# Fitting a nanobody to a charged helix and loop

A site that mixes opposite charges at close range poses an awkward chemical problem, because a side chain attracted to one residue may be repelled by its neighbor. The target, a pyridoxamine 5'-phosphate oxidase family protein from Streptomyces, presents such a site: a loop with adjacent arginine and aspartate residues, beside a helix bearing a histidine and another aspartate.

Target sequence: MQFQNNAFRALDRQECLRLLAKVPVGRVVYTRQALPAVLPINFSLDSDASVLLCTSPDSDLVRAIDGVVVAFEADEFDAATGSGWSVVVTGQATVVTDPTEHDRLSQTGPTSWMPLRDPVFVRIESEMVTGRELKGTRGPR

Starting nanobody (VHH): EVQLVESGGGLVQAGESLRLSCAASGSVEDIRITGWYRQPPGKQREGVAAILSSGLILYAESVKGRFAISKANAKNTVYLQMNSLRPEDTAVYYCKVRAEFDHYWGQGTQVTVSS

Folding the sequences together gives this model.
């Protein structure tokens, strides 16, 4: 299937951040053992537009990405109309080690759909945010 | 009934060390976080150091490398070793234990660091 050039629109940062707030799950993209790895994960945005992840302290993710630049992607598409959006955030990931921030995020931060006894939080700085909108070429029926 | 009692506070000069202790009287089921918080004069209470039940240790950036938290599980006691103290470390220090549904706080111990 070929897309018309007008079917894709580049989104600015503000549009991207607004769209990210609409979905609870994205994918972190990182390097594990010299190979690309992709992990679906619950997330939220902090007030400074950074991406917050919630995971297990035993997770290989925590060891692999602390202090490393990673990508985070979220999207939403409607198959019936062929429309939707995707957003990629690229920035440095760091494990939250401050007890005050850990307390705050335990109250207001992302919640894992899988139960976590001792959640650990990871922050991805929104250093680069890019996004695209796909306008459907199919009308509603 | 659980009580947390802090000890080891006092007046010291900048550059000196103190060790705080927090003893629990009674038992707390399902402990998730054990840690130390402080309230500097005229400021909000802030986290200093904590141990999660997984064993992961958290430190505020301002104390990293100077303070060390540890537990003696057999004694139901948590410690805070405070080295290279600065006047800005002056605060009331509180021990906190968080279980799944309950939070327990000590009464606090004063630490004063003079220049």
């Amino acid at each position: 299937m070929q897309f018309q050039n007008n079917a894709f629109r580049a989104l600015d940062r503000q549009e991207c951040l607004r769209l990210l707030a609409k979905v609870p799950v994205g994918r972190v993209v990182y390097t594990r053992q010299a190979l690309p790895a992709v992990l679906p994960i619950n997330f939220s945005l902090d007030s400074d537009a950074s991406v917050l992840l919630c995971t297990s302290p035993d997770s290989d993710l925590v060891r692999a990405i602390d202090g490393v630049v990673v990508a985070f992607e979220a999207d939403e598409f409607d198959a019936a109309t062929g429309s939707g959006w995707s957003v990629v955030v690229t920035g440095q990931a760091t494990v939250v080690t401050d007890p005050t921030e850990h307390d705050r995020l335990s109250q207001t931060g992302p919640t894992s759909w899988m139960p976590l006894r001792d959640p650990v939080f990871v922050r991805i700085e929104s250093e680069m945010v890019t996004g695209r909108e796909l306008k459907g070429t199919r009308g509603p029926r | 009934e659980v009580q947390l009692v802090e000890s080891g506070g006092g007046l010291v000069q900048a550059g000196e060390s103190l060790r705080l202790s927090c003893a629990a009287s009674g038992s707390v089921e399902d402990i998730r976080i054990t840690g130390w918080y402080r309230q500097p004069p005229g400021k909000q209470r802030e986290g200093v150091a904590a141990i999660l039940s997984s064993g992961l240790i958290l430190y505020a950036e301002s104390v990293k490398g100077r303070f060390a938290i540890s537990k003696a599980n057999a004694k139901n006691t948590v410690y805070l070793q405070m080295n290279s103290l600065r006047p800005e470390d002056t605060a009331v220090y509180y021990c906190k234990v968080r279980a799944e549904f309950d939070h327990y706080w000590g009464q606090g111990t004063q630490v004063t660091v003079s220049s």

Numbering is sequential along each chain and follows no antibody scheme. All structures are computed, and the binding effects estimated from them have not been tested experimentally. Each round mutates the best binder so far, called the parent.

## The binding loops at the helix and loop

Round 1 introduces p.Ile33Tyr in CDR1, where isoleucine grazes target His102. The predicted effect on binding is neutral, and the parent stays. Tyrosine only brushes target Pro99. Binder Lys96 and Arg98 gain salt bridges to target Asp103 while binder Tyr37 stops packing there, without net benefit.

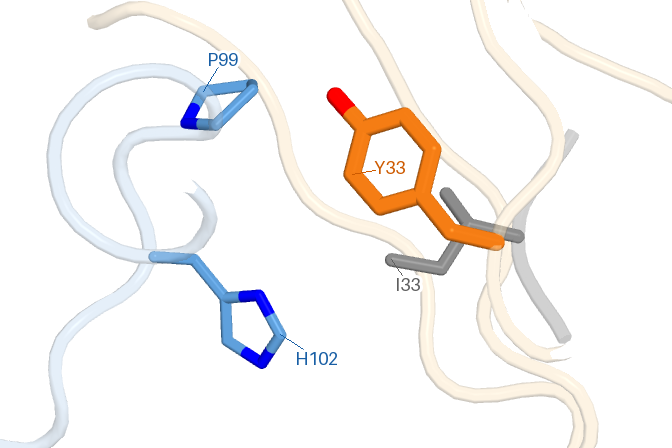
The p.Ile33Tyr site, with the old side chain gray, the new one orange, and target Pro99 and His102 blue. The close-ups each come from a single predicted structure, whose polar contacts are dashed; some don't hold up in repeat predictions, and the text doesn't count them.

Round 2 makes p.Leu52Phe + p.Leu56Arg in CDR2, where Leu52 rests against target Asp118 and Leu56 skims target Val120. Predicted engagement of the target intensifies, and this variant becomes the parent. Phe52 lies against target His102 and Asp118, while Arg56 forms a salt bridge with Asp118 and a hydrogen bond to the target Pro119 backbone. Binder Lys96 also pairs with target Asp103. Broader packing and complementary charge plausibly outweigh contacts lost by binder Arg32 and Tyr37, although neither mutation can be credited alone.

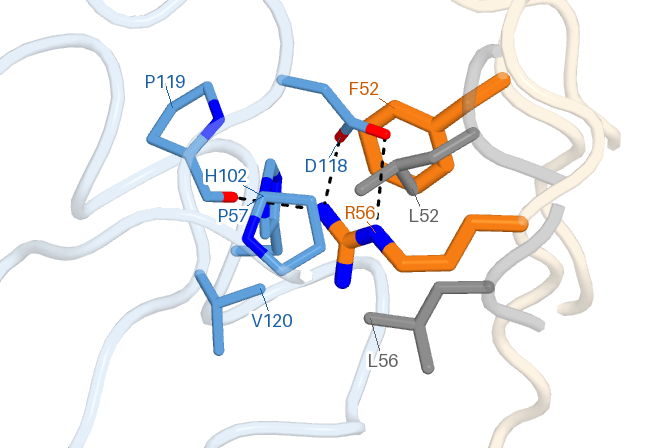
Mutations p.Leu52Phe + p.Leu56Arg with target Pro57, His102, Asp118, Pro119 and Val120.

Round 3 tests p.Phe101Asp at a CDR3 position with no stable target contact. Predicted affinity is similar to that of the parent, which is retained. Aspartate likewise finds no partner, and the loss of binder Asp30's salt bridge to target Arg117 has no evident cost.

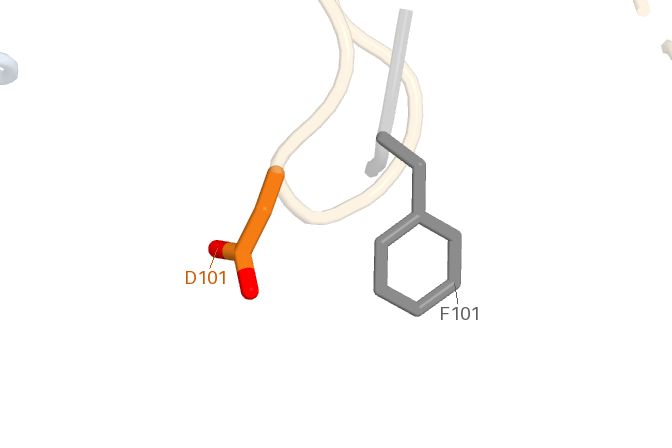
The p.Phe101Asp site, with no target residue near enough to draw.

Round 4 combines p.Ile31Asp + p.Phe52Arg, replacing a light contact with target Arg117 and the ring against target His102 and Asp118. The pair is predicted to make the nanobody bind worse and is dropped. Arg52 keeps the packing and adds a salt bridge to Asp118, but Asp31 has no steady partner, and binder Asp30 and Arg32 lose contacts with Arg117. That loosening of CDR1 may outweigh the new bridge.

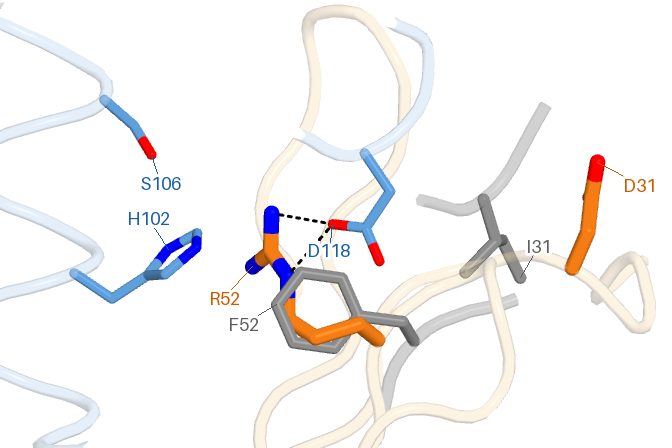
Mutations p.Ile31Asp + p.Phe52Arg with target His102, Ser106 and Asp118.

In round 5, p.Arg56Ile replaces the side chain bonded to target Asp118 and Pro119. It appears to impair modeled binding severely and is discarded. The variant cannot be placed on the target with confidence, so its contacts are unknown. Isoleucine's lack of charge and side-chain hydrogen-bond donors is a likely cause.

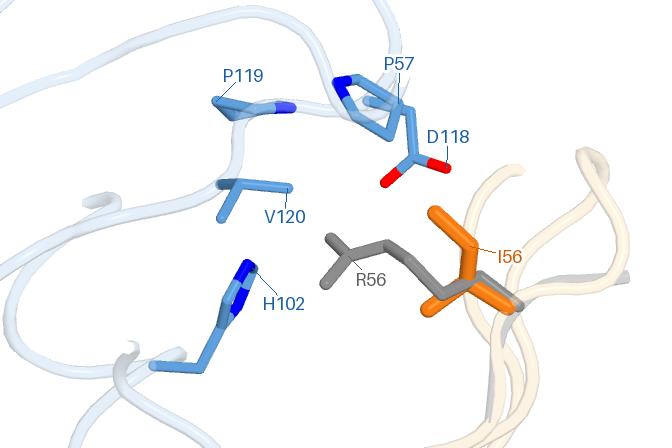
The p.Arg56Ile variant laid onto the parent's pose, with target Pro57, His102, Asp118, Pro119 and Val120.

Round 6 applies p.Phe52Lys to the ring lying on target His102 and Asp118. The computed effect is neutral, so Phe52 remains. Lysine hydrogen-bonds to His102 and takes over the Asp118 salt bridge and the target Pro119 backbone bond, both of which binder Arg56 loses. The two cations seem to compete for the same partners.

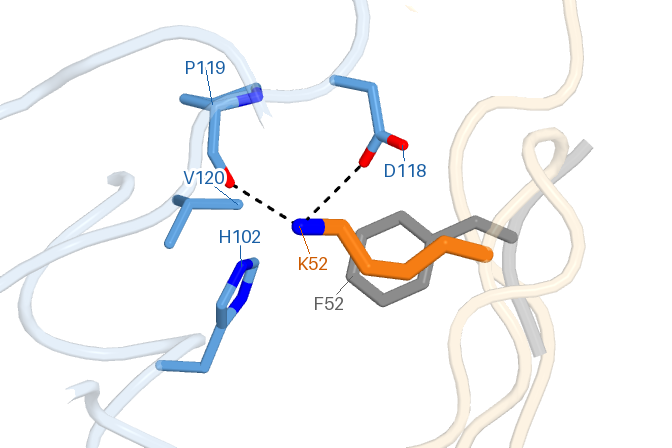
Mutation p.Phe52Lys with target His102, Asp118, Pro119 and Val120.

## CDR1 and the edge of CDR2

Round 7 repeats p.Ile33Tyr on the current parent, whose isoleucine still only grazes target His102. Modeled engagement intensifies, and the mutation is carried forward. Tyrosine now packs against His102 and hydrogen-bonds to target Asp103, against which binder Tyr37 packs again. Its ring and hydroxyl suit these adjacent helix residues, and the contrast with round 1 suggests that the benefit depends on the altered CDR2.

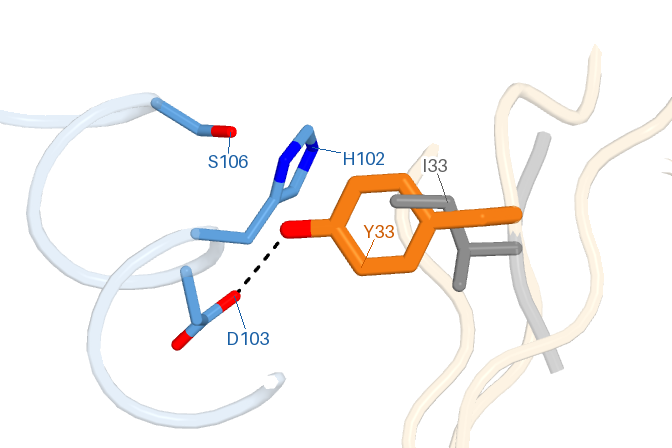
Mutation p.Ile33Tyr with target His102, Asp103 and Ser106.

Round 8 makes p.Asp30Trp + p.Tyr59Phe. Asp30 forms a salt bridge with target Arg117, while Tyr59 brushes target Thr97 and Pro99. Predicted affinity is lower, and the parent stands. Trp30 has no lasting contact, whereas Phe59 keeps the same light ones. The lost bridge is a possible cause, though round 3 tolerates its loss and neither mutation is isolated.

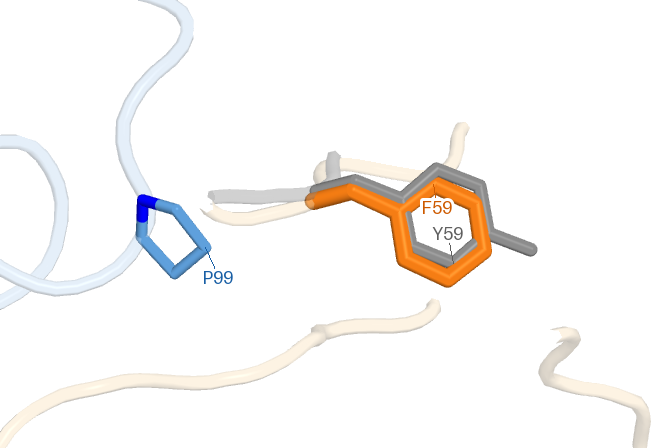
Mutation p.Tyr59Phe beside target Pro99.

Round 9 introduces p.Glu29Ser at a CDR1 position without a steady target partner. The nanobody is expected to bind no differently, and the parent is kept. Serine also makes no stable contact, consistent with a position outside the interface.

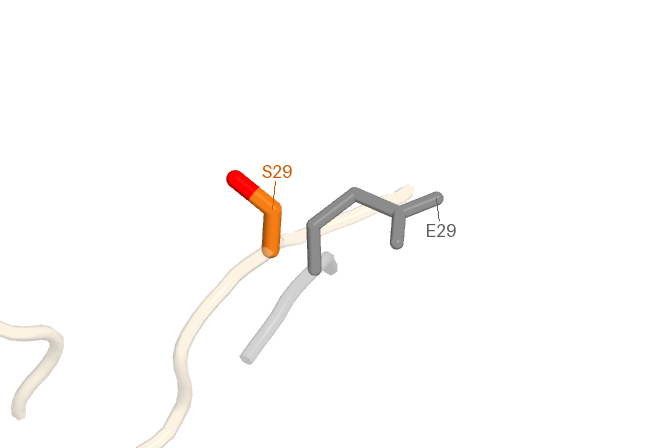
The p.Glu29Ser site, with no target residue within drawing range.

Round 10 tests p.Tyr59Met, where tyrosine lightly meets target Thr97 and Pro99. It appears to have no real effect on modeled binding and is not adopted. Met59 gains a backbone-to-backbone hydrogen bond with Thr97, but binder Ser54 and Arg56 lose their respective hydrogen bond and salt bridge to target Asp118. Gains and losses may cancel.

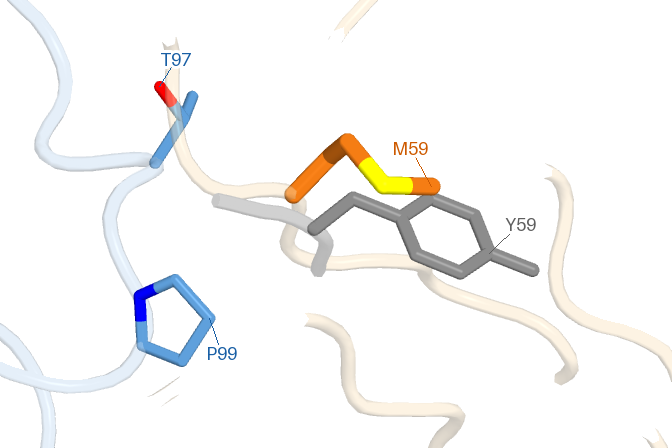
Mutation p.Tyr59Met with target Thr97 and Pro99.

In round 11, p.Arg32His replaces an arginine that hydrogen-bonds to the backbone of target Leu116 and Arg117 and lies against Arg117 despite their like charges. The predicted effect is unfavorable, so Arg32 stays. Histidine keeps only the packing, and binder Ile31 and Tyr33 lose their bonds to the target. Arginine's reach to the backbone probably matters more than relief from repulsion.

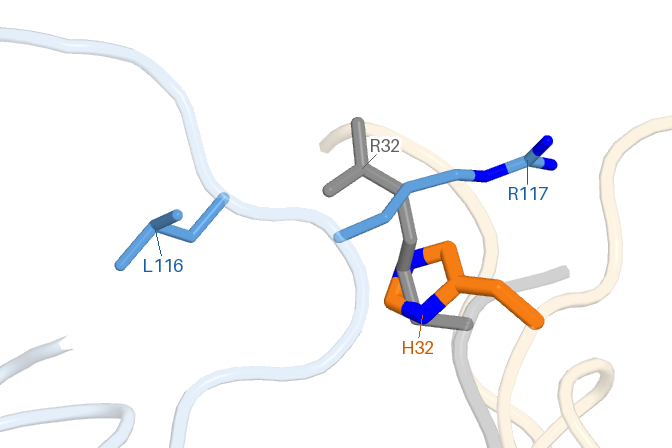
Mutation p.Arg32His with target Leu116 and Arg117.

## Around target His102, Asp103 and Asp118

Round 12 combines p.Phe52Lys + p.Arg98His. Phe52 covers target His102 and Asp118, and Arg98 in CDR3 skims target Ser106 and Gln107. Predicted engagement wanes, and the pair is dropped. Lys52 again takes the target Pro119 bond from binder Arg56, now without bridging to Asp118, and His98 merely grazes Ser106. Lysine alone is neutral in round 6, but the parent has since changed, so His98 cannot be singled out.

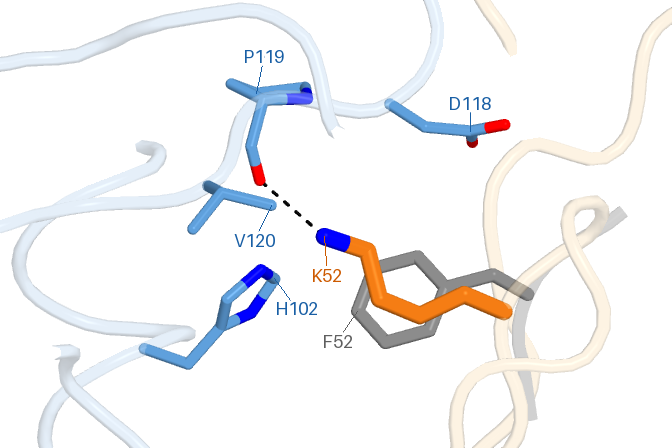
Mutation p.Phe52Lys among target His102, Asp118, Pro119 and Val120.

Round 13 applies p.Tyr33Pro to the residue that engages target His102 and Asp103. Predicted affinity is far lower, and the parent stands. Proline makes no steady contact, binder Ile31 and Arg32 lose contacts with target Arg117, and binder Arg56 loses its salt bridge. Proline's constrained backbone may distort CDR1 and unsettle the wider interface.

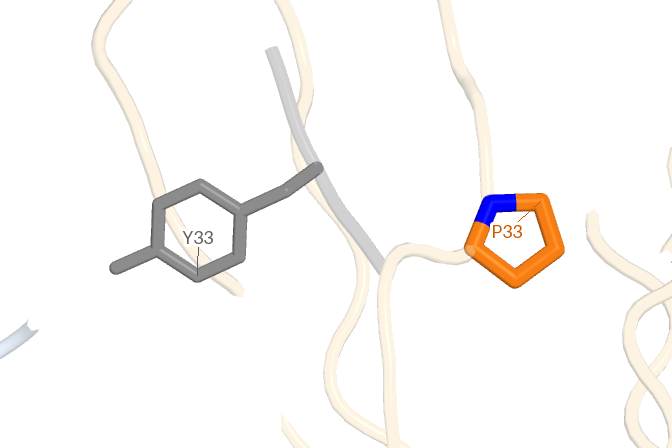
The p.Tyr33Pro site with the parent laid onto the new pose and no target residue close enough to draw.

Round 14 introduces p.Ser54Glu, where serine hydrogen-bonds to target Asp118. It is predicted to make the nanobody bind much worse and is discarded. Glutamate puts a negative charge beside Asp118, and binder Arg56 loses its salt bridge there. Repulsion between the carboxylates is the likely reason, perhaps compounded by added bulk.

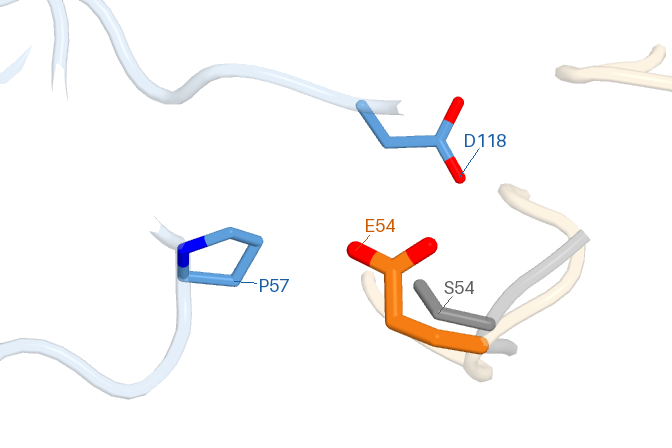
Mutation p.Ser54Glu with target Pro57 and Asp118.

Round 15 makes p.Val28Thr + p.Phe52His, where Val28 has no stable contact and Phe52 rests on target His102 and Asp118. The pair appears to impair modeled binding and is not kept. Thr28 remains unengaged, while His52 both packs against and hydrogen-bonds to the same two residues. These contacts do not explain the decline.

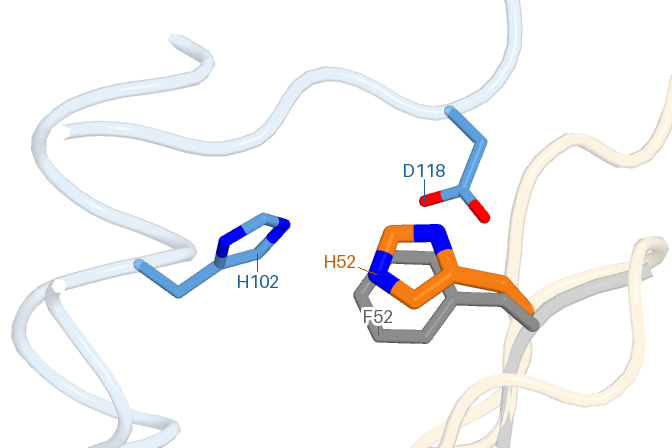
Mutation p.Phe52His with target His102 and Asp118.

Round 16 tests p.Tyr33Ala + p.Phe52Leu, replacing two rings that share target His102 and also contact target Asp103 and Asp118, respectively. The computed effect is neutral, and the parent stays. Ala33 loses contact, but Leu52 preserves the packing, and binder Arg98 gains a salt bridge to Asp103 and a hydrogen bond to target Ser106. These may compensate for the missing tyrosine.

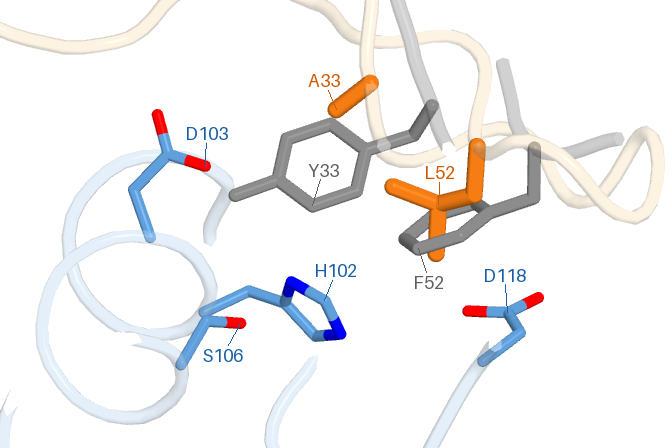
Mutations p.Tyr33Ala + p.Phe52Leu with target His102, Asp103, Ser106 and Asp118.

In round 17, p.Tyr33His exchanges the ring contacting target His102 and Asp103 for a smaller one. Predicted engagement wanes, so Tyr33 remains. Histidine holds neither contact, probably for lack of reach, and no compensating bonds appear.

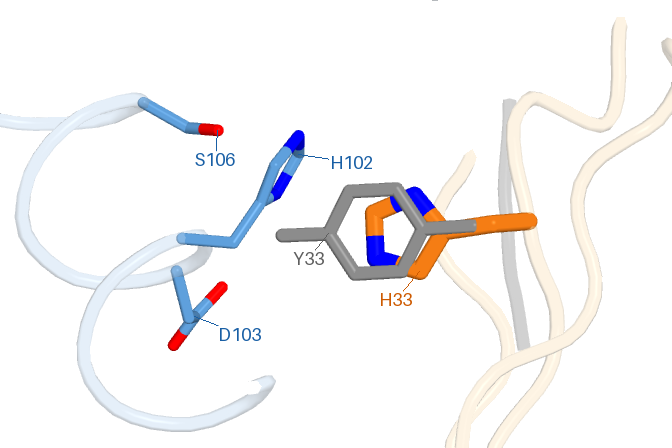
Mutation p.Tyr33His with target His102, Asp103 and Ser106.

## The interface as a whole

The best design carries p.Tyr33 in CDR1 together with the CDR2 pair, in full p.Ile33Tyr + p.Leu52Phe + p.Leu56Arg. It is predicted to bind far better than the starting nanobody, with moderate confidence in the modeled interface.

Final sequence: EVQLVESGGGLVQAGESLRLSCAASGSVEDIRYTGWYRQPPGKQREGVAAIFSSGRILYAESVKGRFAISKANAKNTVYLQMNSLRPEDTAVYYCKVRAEFDHYWGQGTQVTVSS

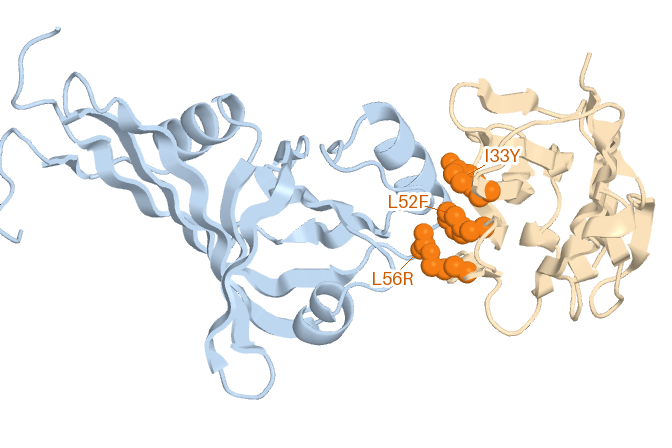
The final complex, with the target pale blue, the binder pale orange and side chains that differ from the start as orange spheres.

At target Asp118, the predictions favor a long cation at binder position 56, a small neutral hydrogen-bond donor at 54 and hydrophobic packing at 52, where a second cation brings no gain. On the helix, they favor binder Tyr33 spanning target His102 and Asp103 once that CDR2 arrangement is present, supported by binder Tyr37, Leu58 and Lys96. Alanine at 33 is nevertheless tolerated alongside Leu52. Around target Arg117, they favor binder Arg32 for its backbone bonds and, less certainly, an acid at 30.

Binder positions 29, 59 and 101 tolerate the single mutations tried. The predictions argue against histidine at 32 or 33, and most strongly against isoleucine at 56, proline at 33 and a negative charge at 54.